Minibinder design notes: EAL domain-containing protein, Pseudomonas syringae group

The target is an EAL domain-containing protein from the Pseudomonas syringae group; the sequence shown may be one domain of it.

Target sequence: GLIAKDKFLMGVNICPRQFRQNDFVARVQHSLMLHQLPASMLKLDITEGIVIQNLDDTILKIHSLKAVGVSFALDDFG

Starting binder sequence: GEKTYRLKIDFPDDVELDEILKVAAVIAKMMMEGGGGDLLRKLLRIKKEDKDEIPYKARFKIEEEEEQ

Structure prediction before any mutation:
Amino acid sequence: GLIAKDKFLMGVNICPRQFRQNDFVARVQHSLMLHQLPASMLKLDITEGIVIQNLDDTILKIHSLKAVGVSFALDDFG
Amino acid sequence: GEKTYRLKIDFPDDVELDEILKVAAVIAKMMMEGGGGDLLRKLLRIKKEDKDEIPYKARFKIEEEEEQ
């Protein structure tokens, strides 16, 4: 049987080096299209350190990817 | 509510972003085709197919959602 895409969430850790790559948003979007991965099935787990060190940049990247359906979580919240 | 399947894979910091998303896409495809029951077995086969060791723990969680 098929699992509906809103019943499955794939979480992957993103480290600061990856998050800060040139064209991170474009790279994620391209990979989703290339590999036919529904954005709604992807969750990117980022650490609090990523957010604090680059707040404005992080907010822009999160908003851009959430607009296409990608989810985010703070993996190291304490 | 219906159950939500969650899978988390921890990749080392030196794995390229496209490789991470490629692995995620393969796993998502397997979930859409066959459901969650054989996911672990399929992950082991992907590791062997790539000839690279994929030493990373996959964590499966079934969550029941209270909201629609």

No binding was measured for any design here: structures and effects alike were computed with a structure prediction model.

The first design, E2D/L7F/L17V/K22N, took the starting binder as its parent. There, E2, in the loop before strand 1, formed a salt bridge with the target's K7. L7, on strand 1, lay against target F8 and M10 while its backbone paired with L9 and G11. L17, at the start of helix 1, rested on target F24, and K22, further along that helix, on H35. With the parent as the baseline, E2D/L7F/L17V/K22N was predicted to lower affinity for the target, so the parent stayed. Yet D2 kept the salt bridge, F7 kept the contacts of L7, V17 touched target Q18 as well as F24, and N22 added a hydrogen bond to H35. The contacts do not explain the loss, and the four substitutions cannot be separated.

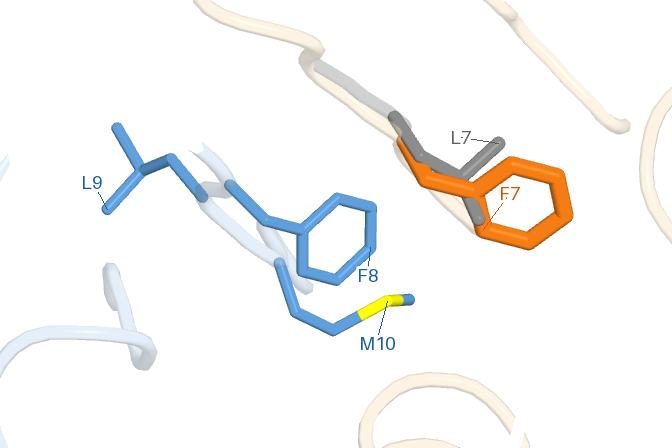
Close-up of L7F, with the old side chain in gray, the new one in orange and target residues F8, L9 and M10 in blue. The close-ups each come from a single predicted structure, whose polar contacts are dashed; the text follows the consensus of the predictions, so the two can differ.

The next design was A24W/M32S. Both residues sit on helix 1 of the binder: A24 rested on the target's M10, and M32, near the helix end, on M41. With A24W/M32S, binding was predicted to weaken, and the parent was kept. W24 spread over target M10, V12, L32, L37, M41 and L42, while S32 was left with only slight contact to I3 and M41. Elsewhere, binder L7 lost F8, L21 lost L42 and D18 lost its hydrogen bond to S31. The large indole may have pushed its neighbours out of place, though the shorter S32 could also have contributed.

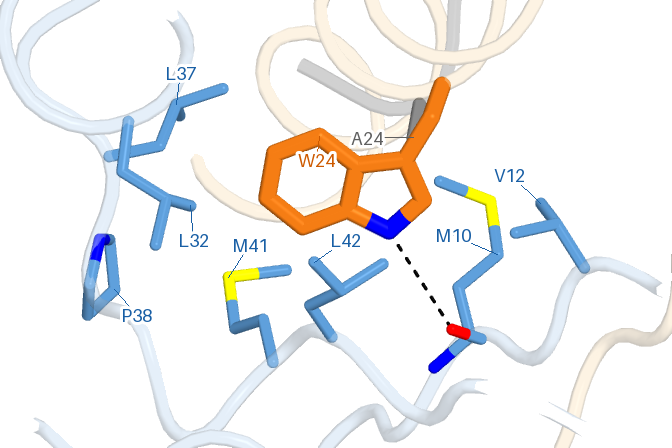
Close-up of A24W, with target residues M10, V12, L32, L37, P38, M41 and L42 drawn.

E2A/I9T/F11D/L21F followed, again on the starting binder. E2 held its salt bridge with target K7. I9, on strand 1, lay on M10 and paired through its backbone with G11; F11, just after the strand, covered V12; and L21, on helix 1, nestled among V28, S31 and L42. It seemed from the model that this variant would bind the target less strongly than the parent, which stayed in place. F21 did reach further, adding V12 and L44, but T9 and D11 had no lasting contact with the target, A2 kept only a touch on K7, and the whole binder shifted. A likely reason is that two greasy side chains facing the target had given way to polar ones.

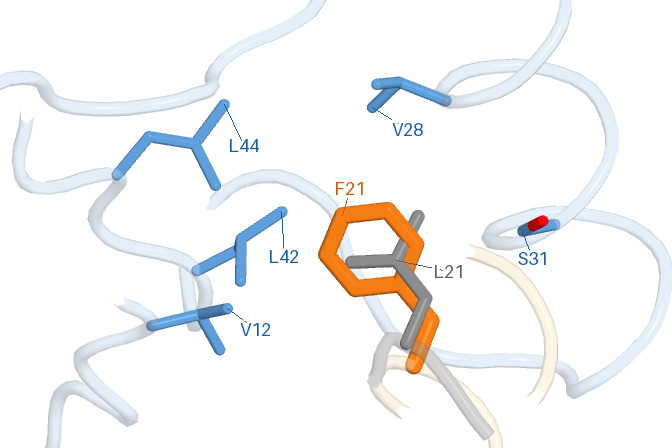
Close-up of L21F, with target residues V12, V28, S31, L42 and L44 drawn.

L7S/F11R/V15K/E33D changed two of the hydrophobic residues already met, L7 over target F8 and M10 and F11 over V12. It also changed V15, a loop residue whose backbone hydrogen-bonded to target Q18, and E33, at the end of helix 1, which came only slightly near L2. With L7S/F11R/V15K/E33D, the hold of the binder on the target was predicted to loosen greatly, and the parent stood. The model found no placement it could trust, so there are no new contacts to read. Loss of greasy surface at L7 and F11 is a plausible cause, but no single substitution can be blamed.

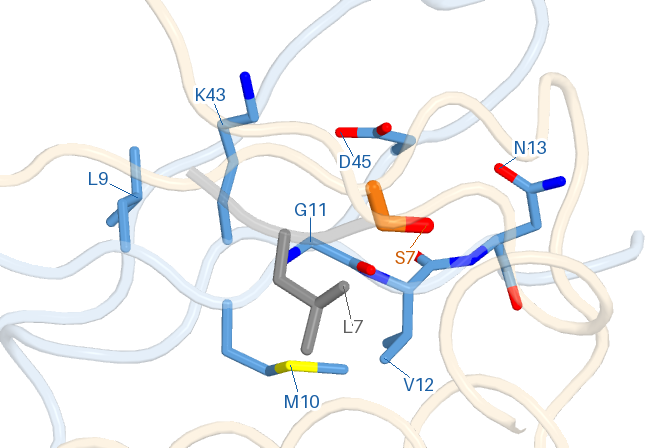
Close-up of L7S, with the variant laid onto the earlier design's pose and target residues L9, M10, G11, V12, N13, K43 and D45 drawn.

E2P/A25G again replaced E2, with its salt bridge to target K7, along with A25, a helix 1 residue resting on H35 and L37. For variant E2P/A25G, the predicted affinity was a gain, and it became the new parent. P2 gave up the salt bridge and leaned on target K5 instead, while G25 only grazed H35 and L37. Next door, binder K3 gained backbone hydrogen bonds to D6 and K7, and Y5 reached D6. The smaller G25 may let the helix sit more comfortably, but the two substitutions came together and the credit cannot be divided.

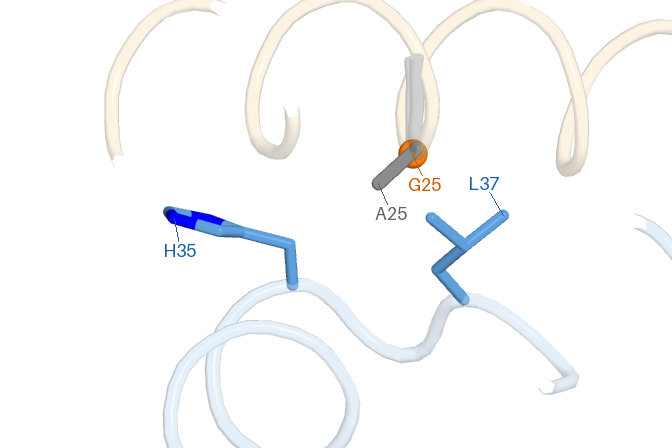
Close-up of A25G, with target residues H35 and L37 drawn.

K22S/G25M was built on that parent. K22 lay against the target's H35, and G25, one turn along helix 1, had only slight contact with H35 and L37. With the parent as the baseline, K22S/G25M was expected to lower affinity for the target, and it was not carried forward. M25 covered much more of the target, touching S31, L32, H35, L37 and L42, but S22 made little contact and the binder moved. Binder D18 lost its hydrogen bonds to S31 and H35, and L7 lost F8. The long M25 may have needed more room than the helix had there.

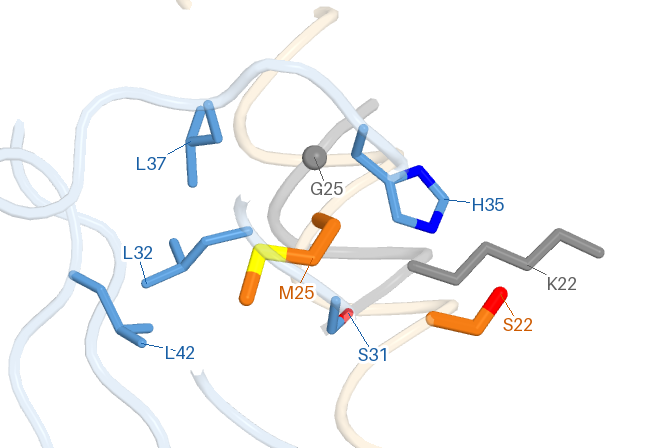
Close-up of G25M and K22S, with target residues S31, L32, H35, L37 and L42 drawn.

R6T was a single substitution on strand 1. R6 rested on the target's L9 and sat close to K43, a residue of like charge. With R6T, binding was predicted to hold steady, and the parent was retained. T6 still touched L9 and no longer brought a positive charge near K43. Binder T4 also reached L9, L39 reached D6 and L43 reached F8, while L7 lost M10 and I27 lost F8. These gains and losses may simply have offset each other.

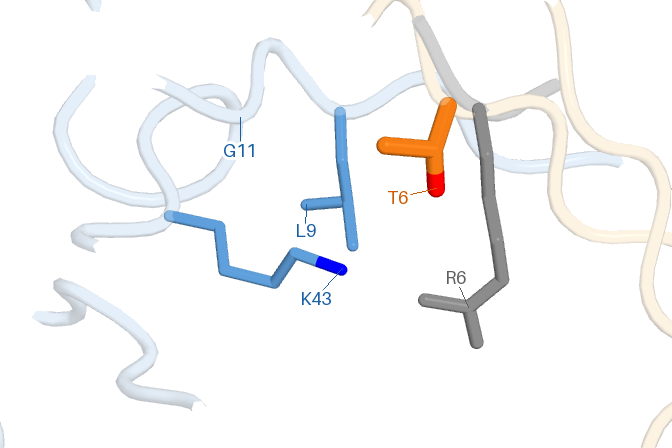
Close-up of R6T, with target residues L9, G11 and K43 drawn.

E65T lay on strand 2 of the binder, where E65 had no lasting contact with the target. It seemed from the predictions that the E65T variant would bind the target more strongly than the parent, so T65 was carried forward. T65 made no contact either. The one listed change was that binder R6 no longer sat near K43 of the target. The contacts do not explain the improvement.

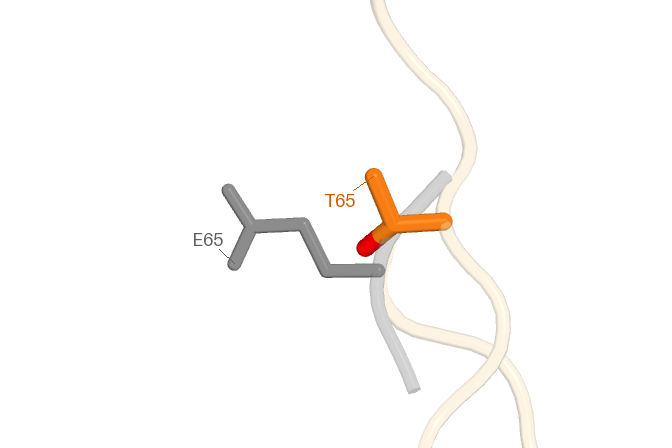
Close-up of E65T, with the old binder laid onto the new pose and no target residue close enough to be drawn.

R6T was then made again, this time in the parent carrying T65. Here R6 touched target L9 only lightly and was already clear of K43. With R6T, the hold of the binder on the target was predicted to loosen, and R6 was kept. T6 rested more firmly on L9, and binder T4 joined it, but F11 lost its backbone hydrogen bond to N13 and I27 lost F8. One possible reading is that, with no like charge left to relieve, the substitution had less to offer in this background.

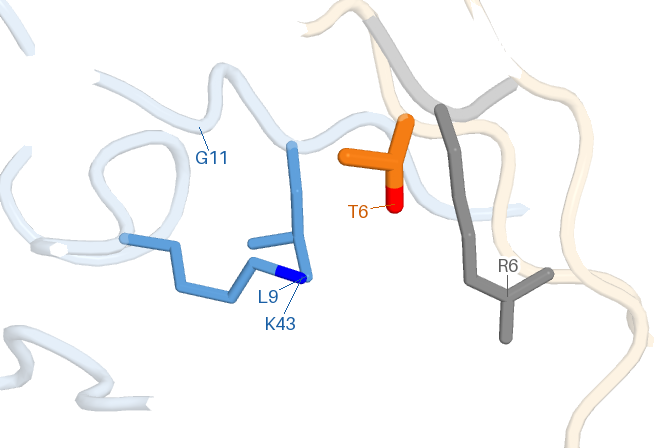
Close-up of R6T in the later parent, with target residues L9, G11 and K43 drawn.

L17F/K29R/K51P/E67N changed four places at once. L17 rested on the target's F24; K29, on helix 1, and K51, in a loop, had no lasting contact; and E67, near the C-terminus, formed a salt bridge with K7. For variant L17F/K29R/K51P/E67N, the predicted affinity was a gain, and all four substitutions entered the new parent. F17 met target I14, F24, V28 and L44, and its backbone hydrogen-bonded to Q18. R29 came lightly near Q36, P51 touched nothing, and N67 kept only a slight contact with K7. The wider greasy contact of the aromatic F17 is the likeliest contributor, though it was not tested alone.

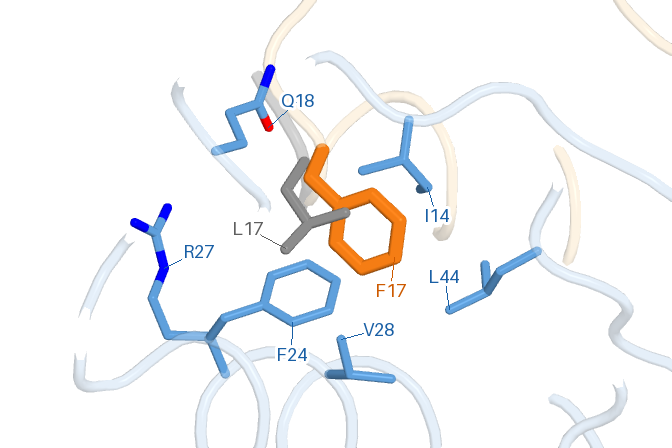
Close-up of L17F, with target residues I14, Q18, F24, R27, V28 and L44 drawn.

G25M returned by itself in this parent, where G25 still only skimmed the target's H35 and L37. With the parent as the baseline, G25M was predicted to lower affinity for the target by a large margin, and G25 stayed. M25 again touched S31, L32, H35, L37 and L42. Meanwhile binder F17 lost its backbone hydrogen bond to Q18 and its contact with L44, and P2 lost A4. More contact at one position did not make a better interface; the bulk of M25 probably disturbed the fit around it.

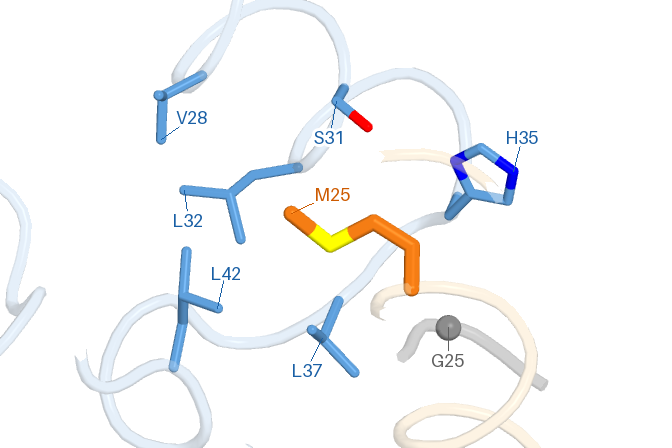
Close-up of G25M, with target residues V28, S31, L32, H35, L37 and L42 drawn.

L7K/E16R/F17Y/L39I touched four contact residues. L7 lay on the target's F8 and M10; E16, in the loop before helix 1, formed a salt bridge with R17; F17 filled the site around I14, F24, V28 and L44; and L39, on helix 2, rested on F8. With L7K/E16R/F17Y/L39I, binding was predicted to weaken sharply, and the parent was kept. No trustworthy placement came out, so the new contacts are unknown. A positive charge at two positions, one in a greasy patch and one facing target R17, is a plausible cause, but the substitutions were not separated.

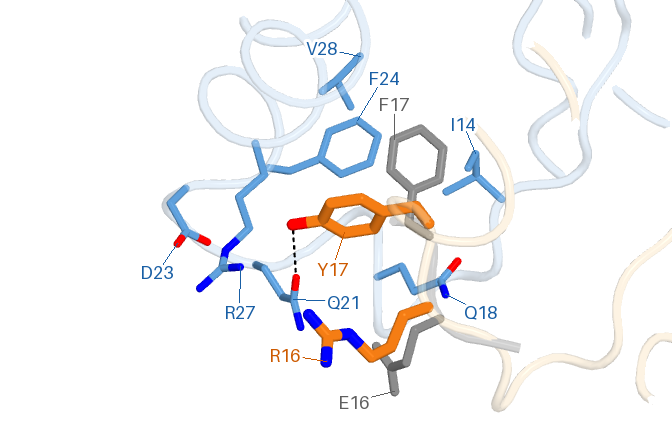
Close-up of F17Y and E16R, with target residues I14, Q18, Q21, D23, F24, R27 and V28 drawn.

A28F changed a small helix 1 residue that passed close to the target's F8, M10, L37, P38 and M41 without pressing on any of them. It seemed from the model that the A28F variant would bind the target far less strongly than the parent, so A28 remained. F28 pressed on L37, P38 and M41, but binder A24 lost L37, M32 lost P38 and P2 lost A4. The ring appears to have taken space that its neighbours were using.

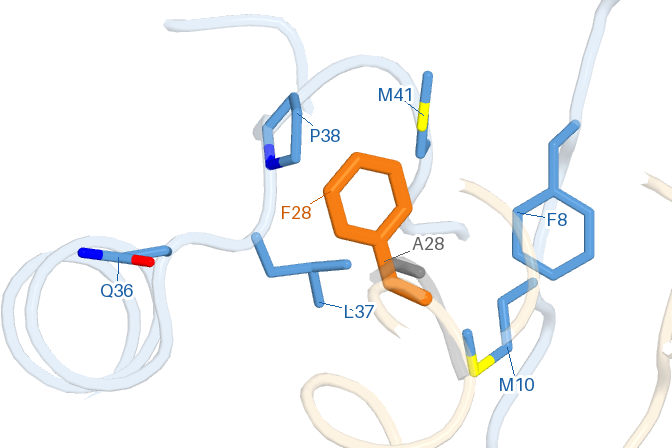
Close-up of A28F, with target residues F8, M10, Q36, L37, P38 and M41 drawn.

K3R/R6K/D10E/L21I kept the charge of three strand 1 residues and the greasy character of one on helix 1. K3 made backbone hydrogen bonds to target D6 and K7, R6 lightly touched L9, D10 was just within reach of N13, and L21 sat on V28, S31 and L42. With K3R/R6K/D10E/L21I, the hold of the binder on the target was predicted to loosen greatly, and nothing was carried forward. The three strand residues kept their contacts. I21 left V28 and turned to L32, H35 and L37, while F17 lost F24 and its backbone hydrogen bond to Q18. The different shape of I21 may have upset this packing, but that is not isolated.

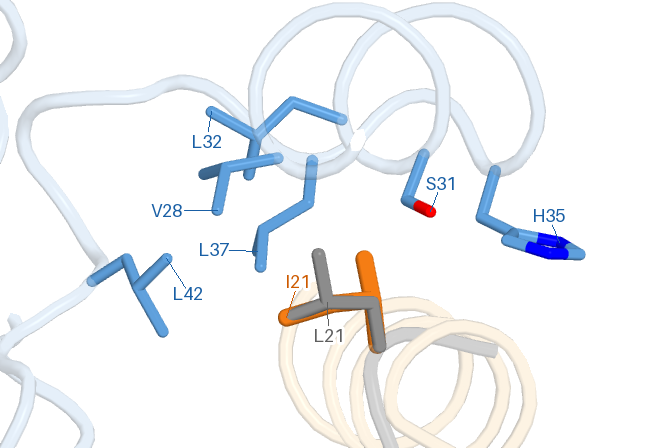
Close-up of L21I, with target residues V28, S31, L32, H35, L37 and L42 drawn.

A24G removed the small side chain that rested on the target's M10 and L37 from the middle of helix 1. For variant A24G, the predicted affinity was a large loss, and A24 stayed. G24 had only faint contact with the same two residues. Binder L7 also lost M10, K8 lost its packing against D45 and P2 lost A4, although K8 gained a hydrogen bond to N13. The missing methyl group probably left a gap in a close-fitting, greasy spot.

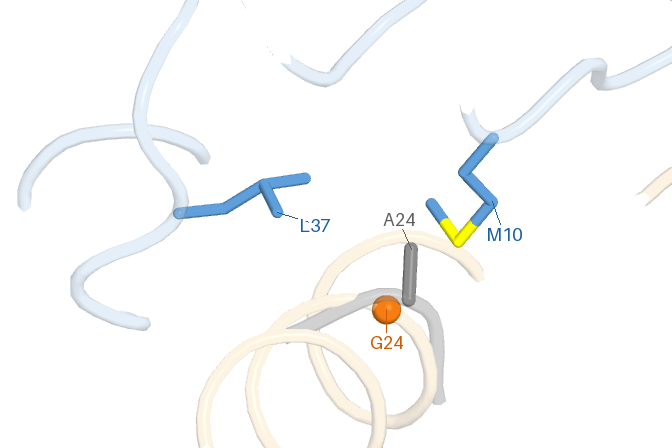
Close-up of A24G, with target residues M10 and L37 drawn.

K8Q/D13R/L21E/M31L mixed strand, loop and helix. K8, on strand 1, formed salt bridges with the target's D45 and D75; D13, in the loop, was loosely near N13, C15 and Q18; L21 sat on V28, S31 and L42; and M31, on helix 1, lay on F8. With the parent as the baseline, K8Q/D13R/L21E/M31L was predicted to lower affinity for the target greatly, and the parent stood. Q8 hydrogen-bonded to D45 and to the backbone of G11, E21 turned to S31 and H35, R13 stayed peripheral and L31 kept F8. Losing the positive charge at K8 and placing a negative one at L21 both look unfavourable, but their shares are unknown.

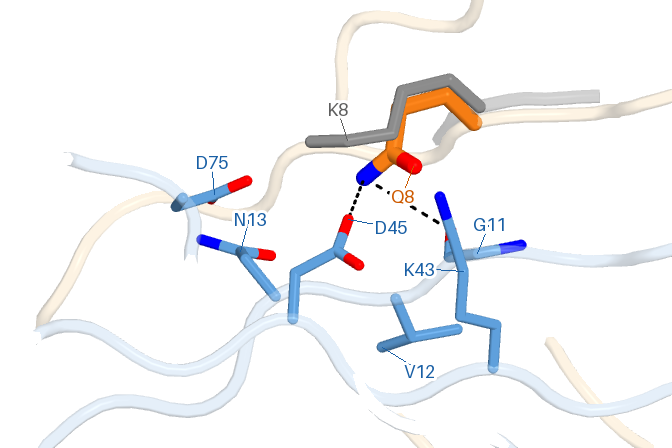
Close-up of K8Q, with target residues G11, V12, N13, K43, D45 and D75 drawn.

P2I was a single substitution in the loop before strand 1, where P2 leaned on the target's A4 and K5. With P2I, binding was predicted to hold steady, and P2 was retained. I2 kept K5 and gave up A4. Both side chains are uncharged and greasy, which may be why the exchange made so little difference.

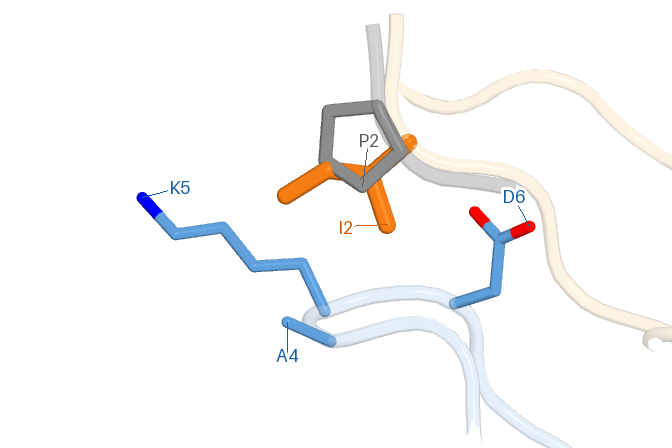
Close-up of P2I, with target residues A4, K5 and D6 drawn.

D10K reversed the charge at the end of strand 1, where D10 was only lightly in contact with the target's N13. It seemed from the predictions that the D10K variant would bind the target far less strongly than the parent, and D10 was kept. K10 gained contact with N13 and F77, but at the other end of the strand K3 lost its backbone hydrogen bonds to D6 and K7, and P2 lost A4. The reversed charge is the likely source, though the contacts do not show how it acts.

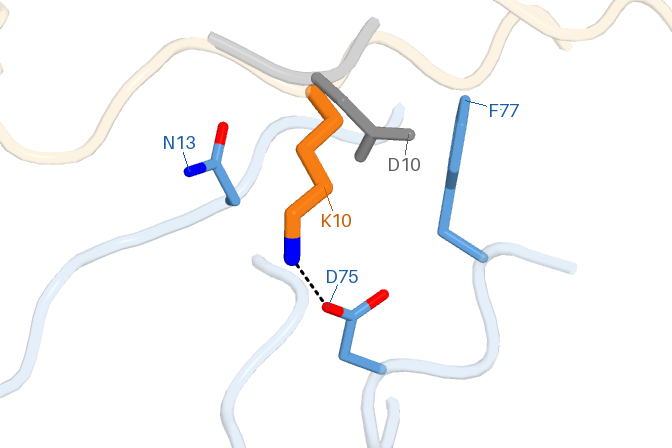
Close-up of D10K, with target residues N13, D75 and F77 drawn.

R6W/D10N/V15Y/M31E changed two strand residues, one in the loop and one on helix 1. R6 touched target L9 lightly, D10 was near N13, V15 hydrogen-bonded to Q18 through its backbone, and M31 lay on F8. With R6W/D10N/V15Y/M31E, the hold of the binder on the target was predicted to loosen greatly, and the parent remained. W6 rested more fully on L9, N10 stayed near N13, Y15 kept the backbone hydrogen bond and E31 still met F8. A charged E31 against greasy F8 is one possible cost, but the contacts do not settle which substitution mattered.

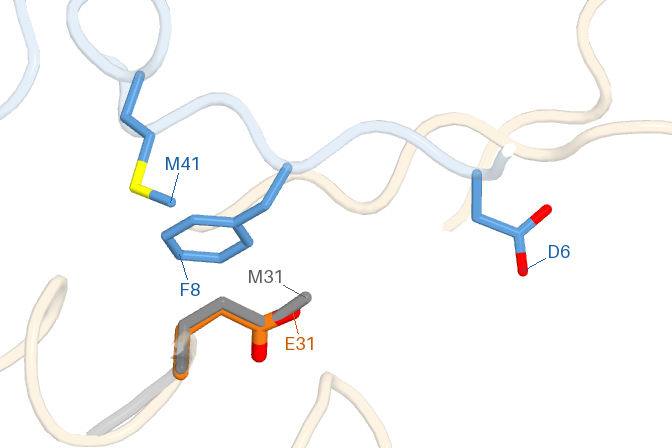
Close-up of M31E, with target residues D6, F8 and M41 drawn.

The best design overall was therefore the starting binder with E2P, L17F, A25G, K29R, K51P, E65T and E67N, and its predicted affinity was far better than that of the start.

Final binder sequence: GPKTYRLKIDFPDDVEFDEILKVAGVIARMMMEGGGGDLLRKLLRIKKEDPDEIPYKARFKIEETENQ

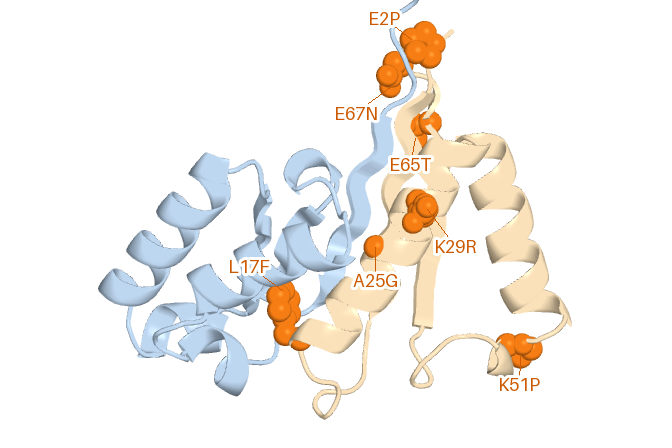
The whole final complex, with the target in pale blue, the binder in pale orange and the side chains that differ from the start as orange spheres.

For this target, the predictions favor a binder that pairs its first strand with the target's K7 to G11 stretch and lays helix 1 across the neighbouring greasy surface. On the strand, L7 and I9 supply hydrophobic side chains over F8 and M10, and K8 supplies a positive charge for D45 and D75. Every replacement tried at these three positions was predicted to do worse, though always in company. D10 is best left acidic: reversing its charge alone was costly, despite its slight contact.

At the start of helix 1, a large aromatic side chain at position 17 is favored, facing I14, F24, V28 and L44. F17 arrived with a gain and V17 and Y17 with losses, all in combinations. L21 suits the site by V28, S31 and L42; F, I and E there all came with losses, again never alone.

The middle of the helix needs close control of size. Position 25 favors glycine over methionine, position 24 favors alanine over glycine, and position 28 favors alanine over phenylalanine. A larger side chain can touch more of the target and still be predicted to bind worse. Position 2 does not appear to need a charge, since P2 and I2 were predicted to be equivalent. The effect of position 6 depended on the rest of the design, and the benefit of T65 has no explanation in the contacts.